Single edits to an antibody Fv modelled against a TetR-type protein

The target was an HTH tetR-type domain-containing protein from Myxococcota.

Target sequence: MARAKEFDREVALEAAKAVFWRQGYEATSTEDLRHAMGIGRQSFYDSFRGKRELFVEVLERYNAEGVRGCVARVEAAPSALAGIEALLLSFSREKAEQRLLGCMGVTAVCELGVSDADVSRVGAASAARLEGLLEQQLKRAKAAGEVRDSVDERKQARLLYAAIIGMKVMSKAGASAEALRDVANAALDGLRARSSGAQRSKTGRPTSD

Starting Fv, numbered sequentially along each chain: VH: DVQLQESGPSLVKPSQTLSLTCSVTGDSIAFSYWSWIRKFPGNRLEYMGYVHYDGLTFYNPSLKSRISITRDTSKNQYYLDLNSVTTEDTATYYCANYFGDYWGQGTLVTVSA VL: DIVLTQSPATLSVTPGNSVSLSCRASQSISFLLHWYQQKSHESPRLLIKAASIRLSGIPSRFSGSGSGTDFTLSINSVETEDFGMYFCQQDYLMPLTFGGGTKLEIK

In silico complex, binder last:
Amino acid sequence: MARAKEFDREVALEAAKAVFWRQGYEATSTEDLRHAMGIGRQSFYDSFRGKRELFVEVLERYNAEGVRGCVARVEAAPSALAGIEALLLSFSREKAEQRLLGCMGVTAVCELGVSDADVSRVGAASAARLEGLLEQQLKRAKAAGEVRDSVDERKQARLLYAAIIGMKVMSKAGASAEALRDVANAALDGLRARSSGAQRSKTGRPTSD
Amino acid sequence: DVQLQESGPSLVKPSQTLSLTCSVTGDSIAFSYWSWIRKFPGNRLEYMGYVHYDGLTFYNPSLKSRISITRDTSKNQYYLDLNSVTTEDTATYYCANYFGDYWGQGTLVTVSA
Amino acid sequence: DIVLTQSPATLSVTPGNSVSLSCRASQSISFLLHWYQQKSHESPRLLIKAASIRLSGIPSRFSGSGSGTDFTLSINSVETEDFGMYFCQQDYLMPLTFGGGTKLEIK
Repeated sequence: MARAKEFDREVALEAAKAVFWRQGYEATSTEDLRHAMGIGRQSFYDSFRGKRELFVEVLERYNAEGVRGCVARVEAAPSALAGIEALLLSFSREKAEQRLLGCMGVTAVCELGVSDADVSRVGAASAARLEGLLEQQLKRAKAAGEVRDSVDERKQARLLYAAIIGMKVMSKAGASAEALRDVANAALDGLRARSSGAQRSKTGRPTSD
Repeated sequence: DVQLQESGPSLVKPSQTLSLTCSVTGDSIAFSYWSWIRKFPGNRLEYMGYVHYDGLTFYNPSLKSRISITRDTSKNQYYLDLNSVTTEDTATYYCANYFGDYWGQGTLVTVSA
Repeated sequence: DIVLTQSPATLSVTPGNSVSLSCRASQSISFLLHWYQQKSHESPRLLIKAASIRLSGIPSRFSGSGSGTDFTLSINSVETEDFGMYFCQQDYLMPLTFGGGTKLEIK
């Protein structure tokens, strides 16, 4: 009886992530994965138990990496609203090959979400963390006078999250950086505190009093 | 078989800098996120912060002016520096991956005159 | 910061009986709650992630449930190796925070 061969687990997971990100769950075979990961059949099943279990682990790591990047970008900004703005605009600045790959989390939910409880829960974890981050930042922005007092932080966080998901889908469909910026800017325009809120728009746009 | 091992001084004087090393074997710190956590007397756990391979860090706001987490991928090590320590910083210090599925054994650091 | 309140502080049980440990969050954290076991002189060991997902190698007698603010770790038919400290941890907002722990001890 041979012992399972040791290998760098995180290196193997990164390779599997790249394959799943490019091909999706259903189109990826276990041979695709073993080839990309550089491991044999015995090691694959001993370490990861199968394609489905591997995919769930990869998806969880992909989602967590995305959220941590969002946290860091928001925390680096000079204010809470500037952080939200930097986060939203960052999706228009992704490299072309990254934009065409799209979001593995969205793809996984579309392929498997309703029929797989683990995939559904992992996907919902990313949503919950990003909505929580956005809600927290909106509360800070309101306390700092950056956003209107009437902003419902939870509802706006959900709207901003949906806009992020929409931008990822638009990006995969080939939308320009300009189109993505338009979505981000439209979402931000609705939040800003306005010292001239009673003023009617010079362009004929109504303004609230 | 991923293993993390803390190393550094067990006794540090007030106002000095506490410096710890986490040595990682069986995995590469060039990927993922790597954390420091401490456990105070009385079993209170505190998340201190993380470092990522692309230079991103997070520091607990309670420690932000005093903490630095850095790494050296060529040595597969990452580090904790905590400045201006007081007796309130006496704790067992753990390194761990962000997801919490690999932890070091912990090292007790006592801050005392 | 999100405060996690664990109860009871100490739980005495005869091996073979089942127990439940409670963790309550100061605000909704969705299902982003994790459970750790820590025995004397050992590092924490992750048992359950995301409220209910048992990690590989964790016995099936461990299970987790809950969402929002109220979470439960259940241990069916406690074994002598299960005695020690149990901590919950939230992963909803940074900084990550831990509960104060429940000590599981032999009756």

All structures and binding effects described here were inferred by computation, and none was observed experimentally.

Heavy-chain D27E, in CDR-H1, was predicted to weaken binding relative to the starting design. The aspartate lay against target E10 and hydrogen-bonded to its backbone, despite the nearby negative charges of target D8 and E10. Glutamate kept the packing and the like-charge approach to E10 but lost the hydrogen bond, suggesting that the shorter side chain was better placed to reach the backbone. The starting design remained the running best.

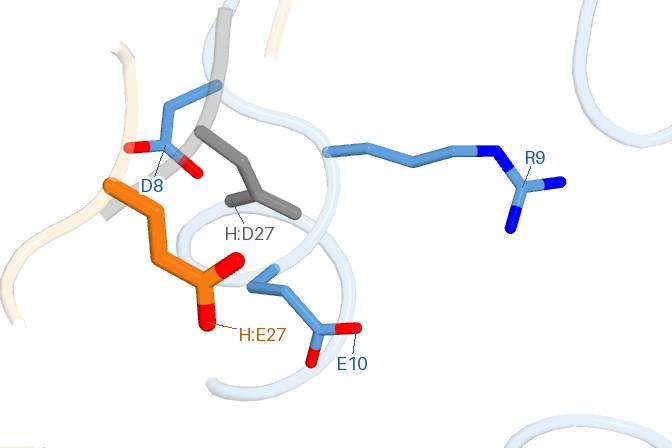
Heavy-chain D27E is shown with target D8, R9 and E10, with the old side chain in gray, the new one in orange and target residues in blue. Only one of the repeated predictions is pictured each time, with dashes for its possible hydrogen bonds; only those that persist from model to model count as bonds in the text.

Light-chain Y92Q, in CDR-L3, was strongly disfavored by the calculation and was dropped. The tyrosine had rested on target A128 and G132, whose minimal side chains leave a flat patch of helix suited to an aromatic ring. The glutamine variant could not be placed reliably on the target, perhaps because a flexible, polar side chain covered that patch poorly.

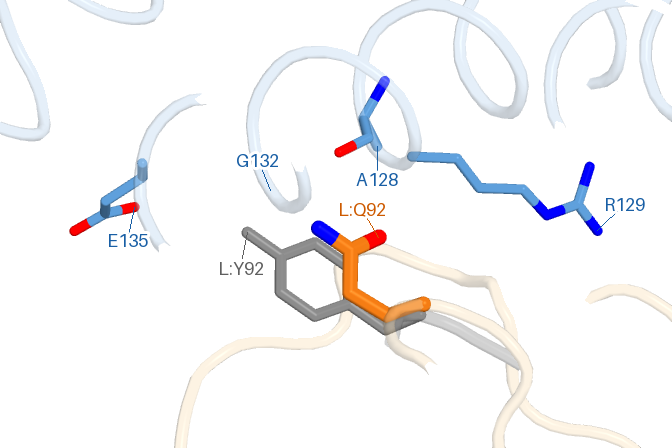
Light-chain Y92Q, laid onto the earlier design's pose, is shown with target A128, R129, G132 and E135.

Heavy-chain F31I, in CDR-H1, left predicted binding about the same. Phenylalanine packed against target V11 and E14, and isoleucine retained these contacts while also reaching E10. Hydrophobic contact without a ring appeared sufficient here, but the running best kept F31.

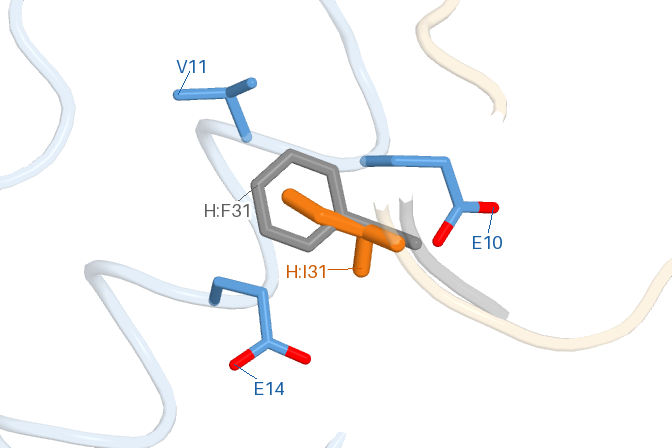
Heavy-chain F31I is shown with target E10, V11 and E14.

Heavy-chain L56D, in CDR-H2, was far inferior by the score and was discarded. Leucine had made a nonpolar contact with target A72, whereas the aspartate variant yielded no dependable complex. An alanine methyl group offers nothing to compensate a carboxylate for lost water, which may explain the result.

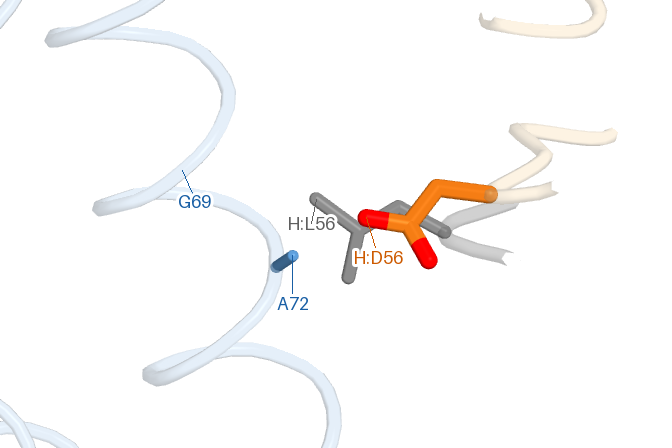
Heavy-chain L56D is shown with target G69 and A72.

Heavy-chain Y98R, in CDR-H3, was predicted to weaken binding greatly. The tyrosine had lain against target R68, and with arginine in its place the binding arrangement became uncertain. Repulsion between the two positive side chains was a plausible cause. The edit was not retained.

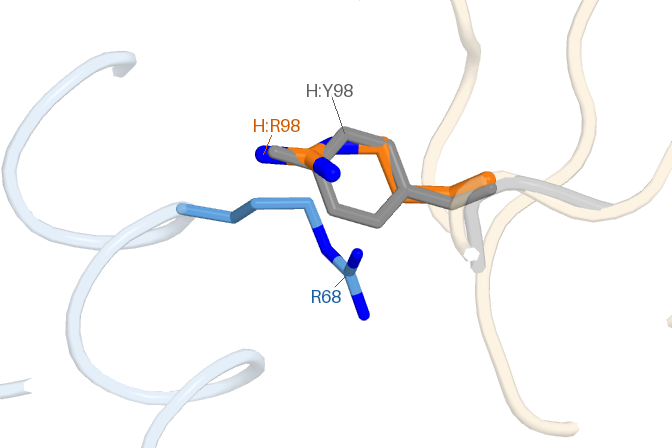
Heavy-chain Y98R, laid onto the earlier design's pose, is shown with target R68.

The calculation strongly disfavored light-chain K49N, a framework edit. Lysine had packed against target E60 and formed a salt bridge with it. The variant had no well-defined position on the target, consistent with the shorter, neutral asparagine being unable to replace that ion pair. K49 stayed in the running best.

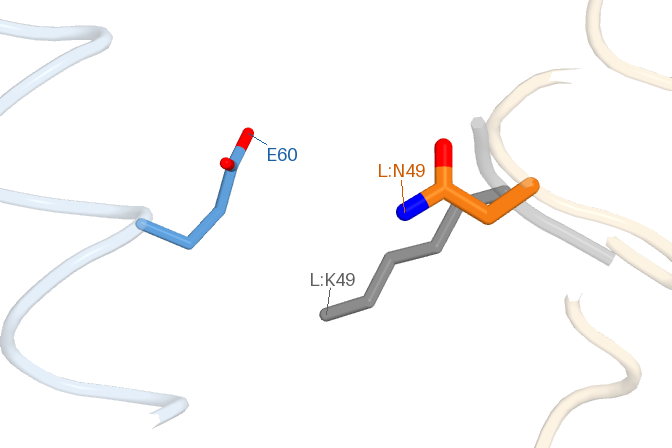
Light-chain K49N is shown with target E60.

Light-chain S52W, in CDR-L2, was roughly level with the running best by the score. Serine only grazed target R121, while tryptophan packed against D118, R121 and V122 and hydrogen-bonded to D118. Other contacts shifted as well. Light-chain I53 reached target E60 and light-chain S56 hydrogen-bonded to the backbone of target S47, but light-chain R54 approached the like-charged target R49. Heavy-chain D27 moved away from target D8 and lost its packing on E10, and heavy-chain F31 lost contact with target E14. The gains and losses may have cancelled, and the edit was not carried forward.

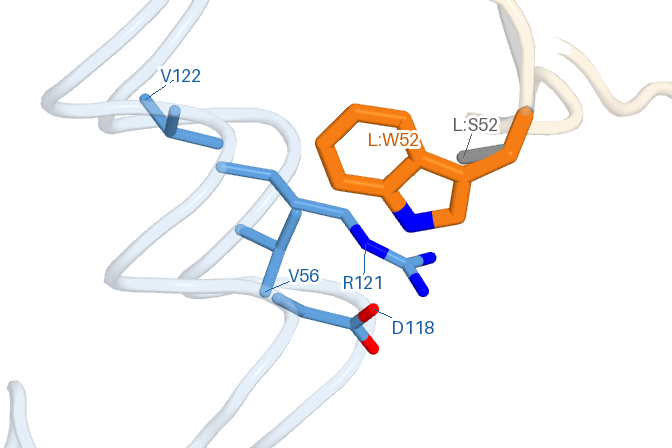
Light-chain S52W is shown with target V56, D118, R121 and V122, with the old binder laid onto the new pose.

Light-chain Y92W, in CDR-L3, was predicted to weaken binding markedly and was set aside. Tryptophan replaced the ring that covered target A128 and G132, and no trustworthy model of the complex resulted. Taken with Y92Q, this suggested that aromatic character alone was insufficient and that the site suited the particular size and shape of tyrosine.

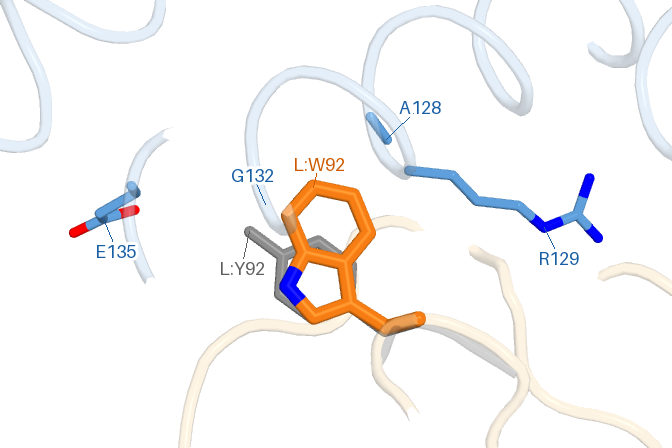
Light-chain Y92W, laid onto the earlier design's pose, is shown with target A128, R129, G132 and E135.

Heavy-chain L56R, in CDR-H2, proved far inferior by the score and was not kept. Exchanging the leucine on target A72 for arginine left the placement of the Fv unresolved, as aspartate had. Because both charges fared badly, loss of a compact hydrophobic contact was a likelier explanation than the sign of the charge.

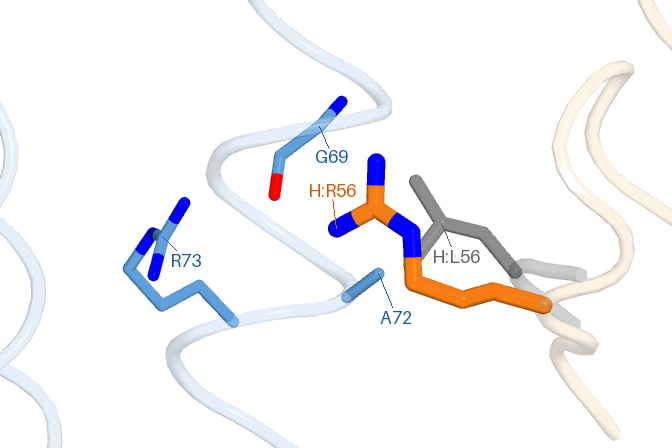
Heavy-chain L56R, laid onto the earlier design's pose, is shown with target G69, A72 and R73.

Light-chain S30K, in CDR-L1, was predicted to strengthen binding greatly, and this variant became the running best. Both serine and lysine made only glancing contact with target A128, and the lysine formed no salt bridge or hydrogen bond with the target. The contacts did not explain the gain.

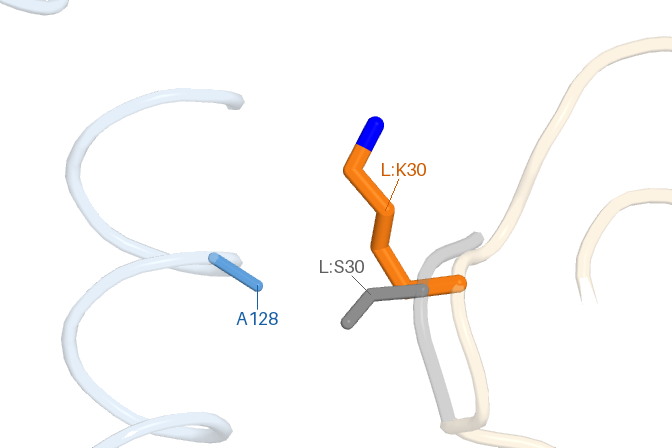
Light-chain S30K is shown with target A128.

Light-chain F31Y, in CDR-L1, was disfavored by the calculation relative to the S30K design. Phenylalanine lay across target R121, A124 and A125. Tyrosine added hydrogen bonds to the backbone of R121 and A125 but no longer packed on A124. Backbone groups in a helix are largely satisfied already, so the new bonds may not have repaid the lost packing and the burial of a hydroxyl. Phenylalanine was retained.

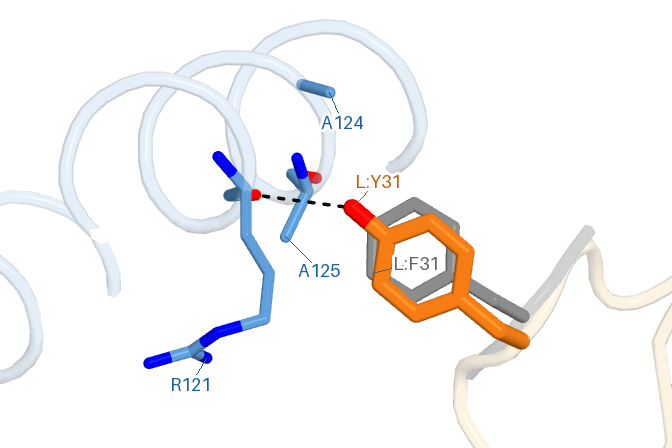
Light-chain F31Y is shown with target R121, A124 and A125.

Heavy-chain Y98D, in CDR-H3, was superior by the score and joined S30K in the running best. Where tyrosine had simply packed against target R68, aspartate formed a salt bridge with it. Together with the earlier result for arginine, this suggested that charge complementarity governed the position, with a negative side chain preferred to a neutral ring and a positive one poorly tolerated.

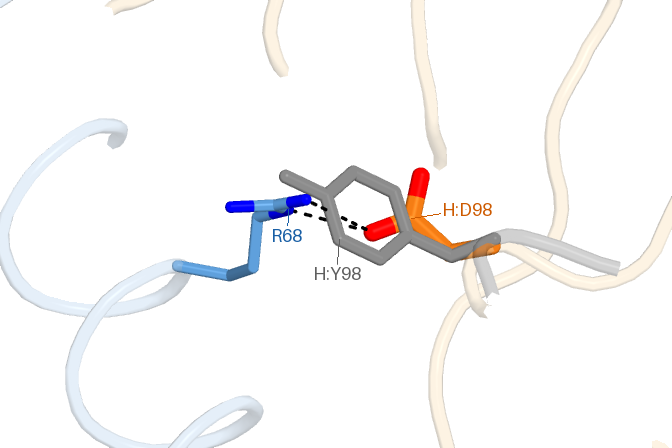
Heavy-chain Y98D is shown with target R68.

Light-chain L32M, in CDR-L1, was predicted to weaken binding relative to the S30K + Y98D design and was dropped. Methionine packed against target A125 and R129, just as leucine had. Light-chain K30 also gained packing on target A128, and light-chain Y92 on target R129. These contacts did not account for the decline, although the more flexible methionine may have been costlier to hold in place.

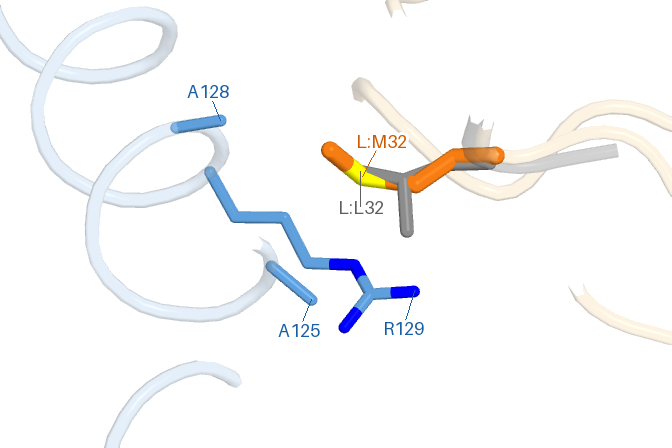
Light-chain L32M is shown with target A125, A128 and R129.

Light-chain L93I, in CDR-L3, had no appreciable effect on predicted binding. Both isomers packed against target G132, so the branching of the side chain seemed to matter little. The running best kept leucine.

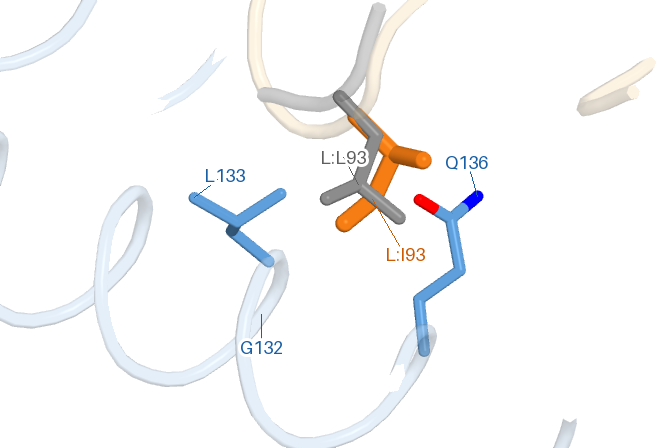
Light-chain L93I is shown with target G132, L133 and Q136.

The best design overall carried light-chain S30K + heavy-chain Y98D. It was far superior to the starting design by the score, and its interface was modelled with confidence.

Final Fv: VH: DVQLQESGPSLVKPSQTLSLTCSVTGDSIAFSYWSWIRKFPGNRLEYMGYVHYDGLTFYNPSLKSRISITRDTSKNQYYLDLNSVTTEDTATYYCANDFGDYWGQGTLVTVSA VL: DIVLTQSPATLSVTPGNSVSLSCRASQSIKFLLHWYQQKSHESPRLLIKAASIRLSGIPSRFSGSGSGTDFTLSINSVETEDFGMYFCQQDYLMPLTFGGGTKLEIK

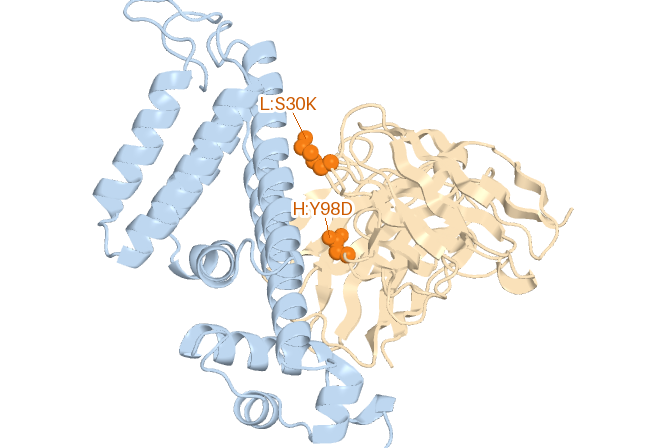
The whole final complex is shown with the target in pale blue, the binder in pale orange and the side chains that differ from the start as orange spheres.

Overall, the predictions favored a binder that paired with the charged residues on the target's helices and covered the small residues between them with well-fitted hydrophobic side chains. Target R68 was best served by an acid at heavy-chain 98, and target E60 by the lysine at light-chain 49. In the final model, light-chain D91 also formed salt bridges with target R68 and R129, heavy-chain Y33 and Y50 lay against R68, and heavy-chain F99 covered target R61 and A64, although these binder positions were never varied.

For packing, the calculation favored leucine at heavy-chain 56 on target A72, phenylalanine at light-chain 31 on target R121, A124 and A125, leucine at light-chain 32 on target A125 and R129, and tyrosine at light-chain 92 on target A128. It also preferred aspartate to glutamate at heavy-chain 27 and, for reasons that remained unclear, lysine to serine at light-chain 30. Heavy-chain 31 and light-chain 93 tolerated isoleucine, and light-chain 52 tolerated tryptophan, without predicted gain.

The predictions argued against a positive charge facing target R68, either charge facing A72, removal of the partner for E60, and glutamine or tryptophan at light-chain 92. Additional contacts or hydrogen bonds did not in themselves strengthen predicted binding.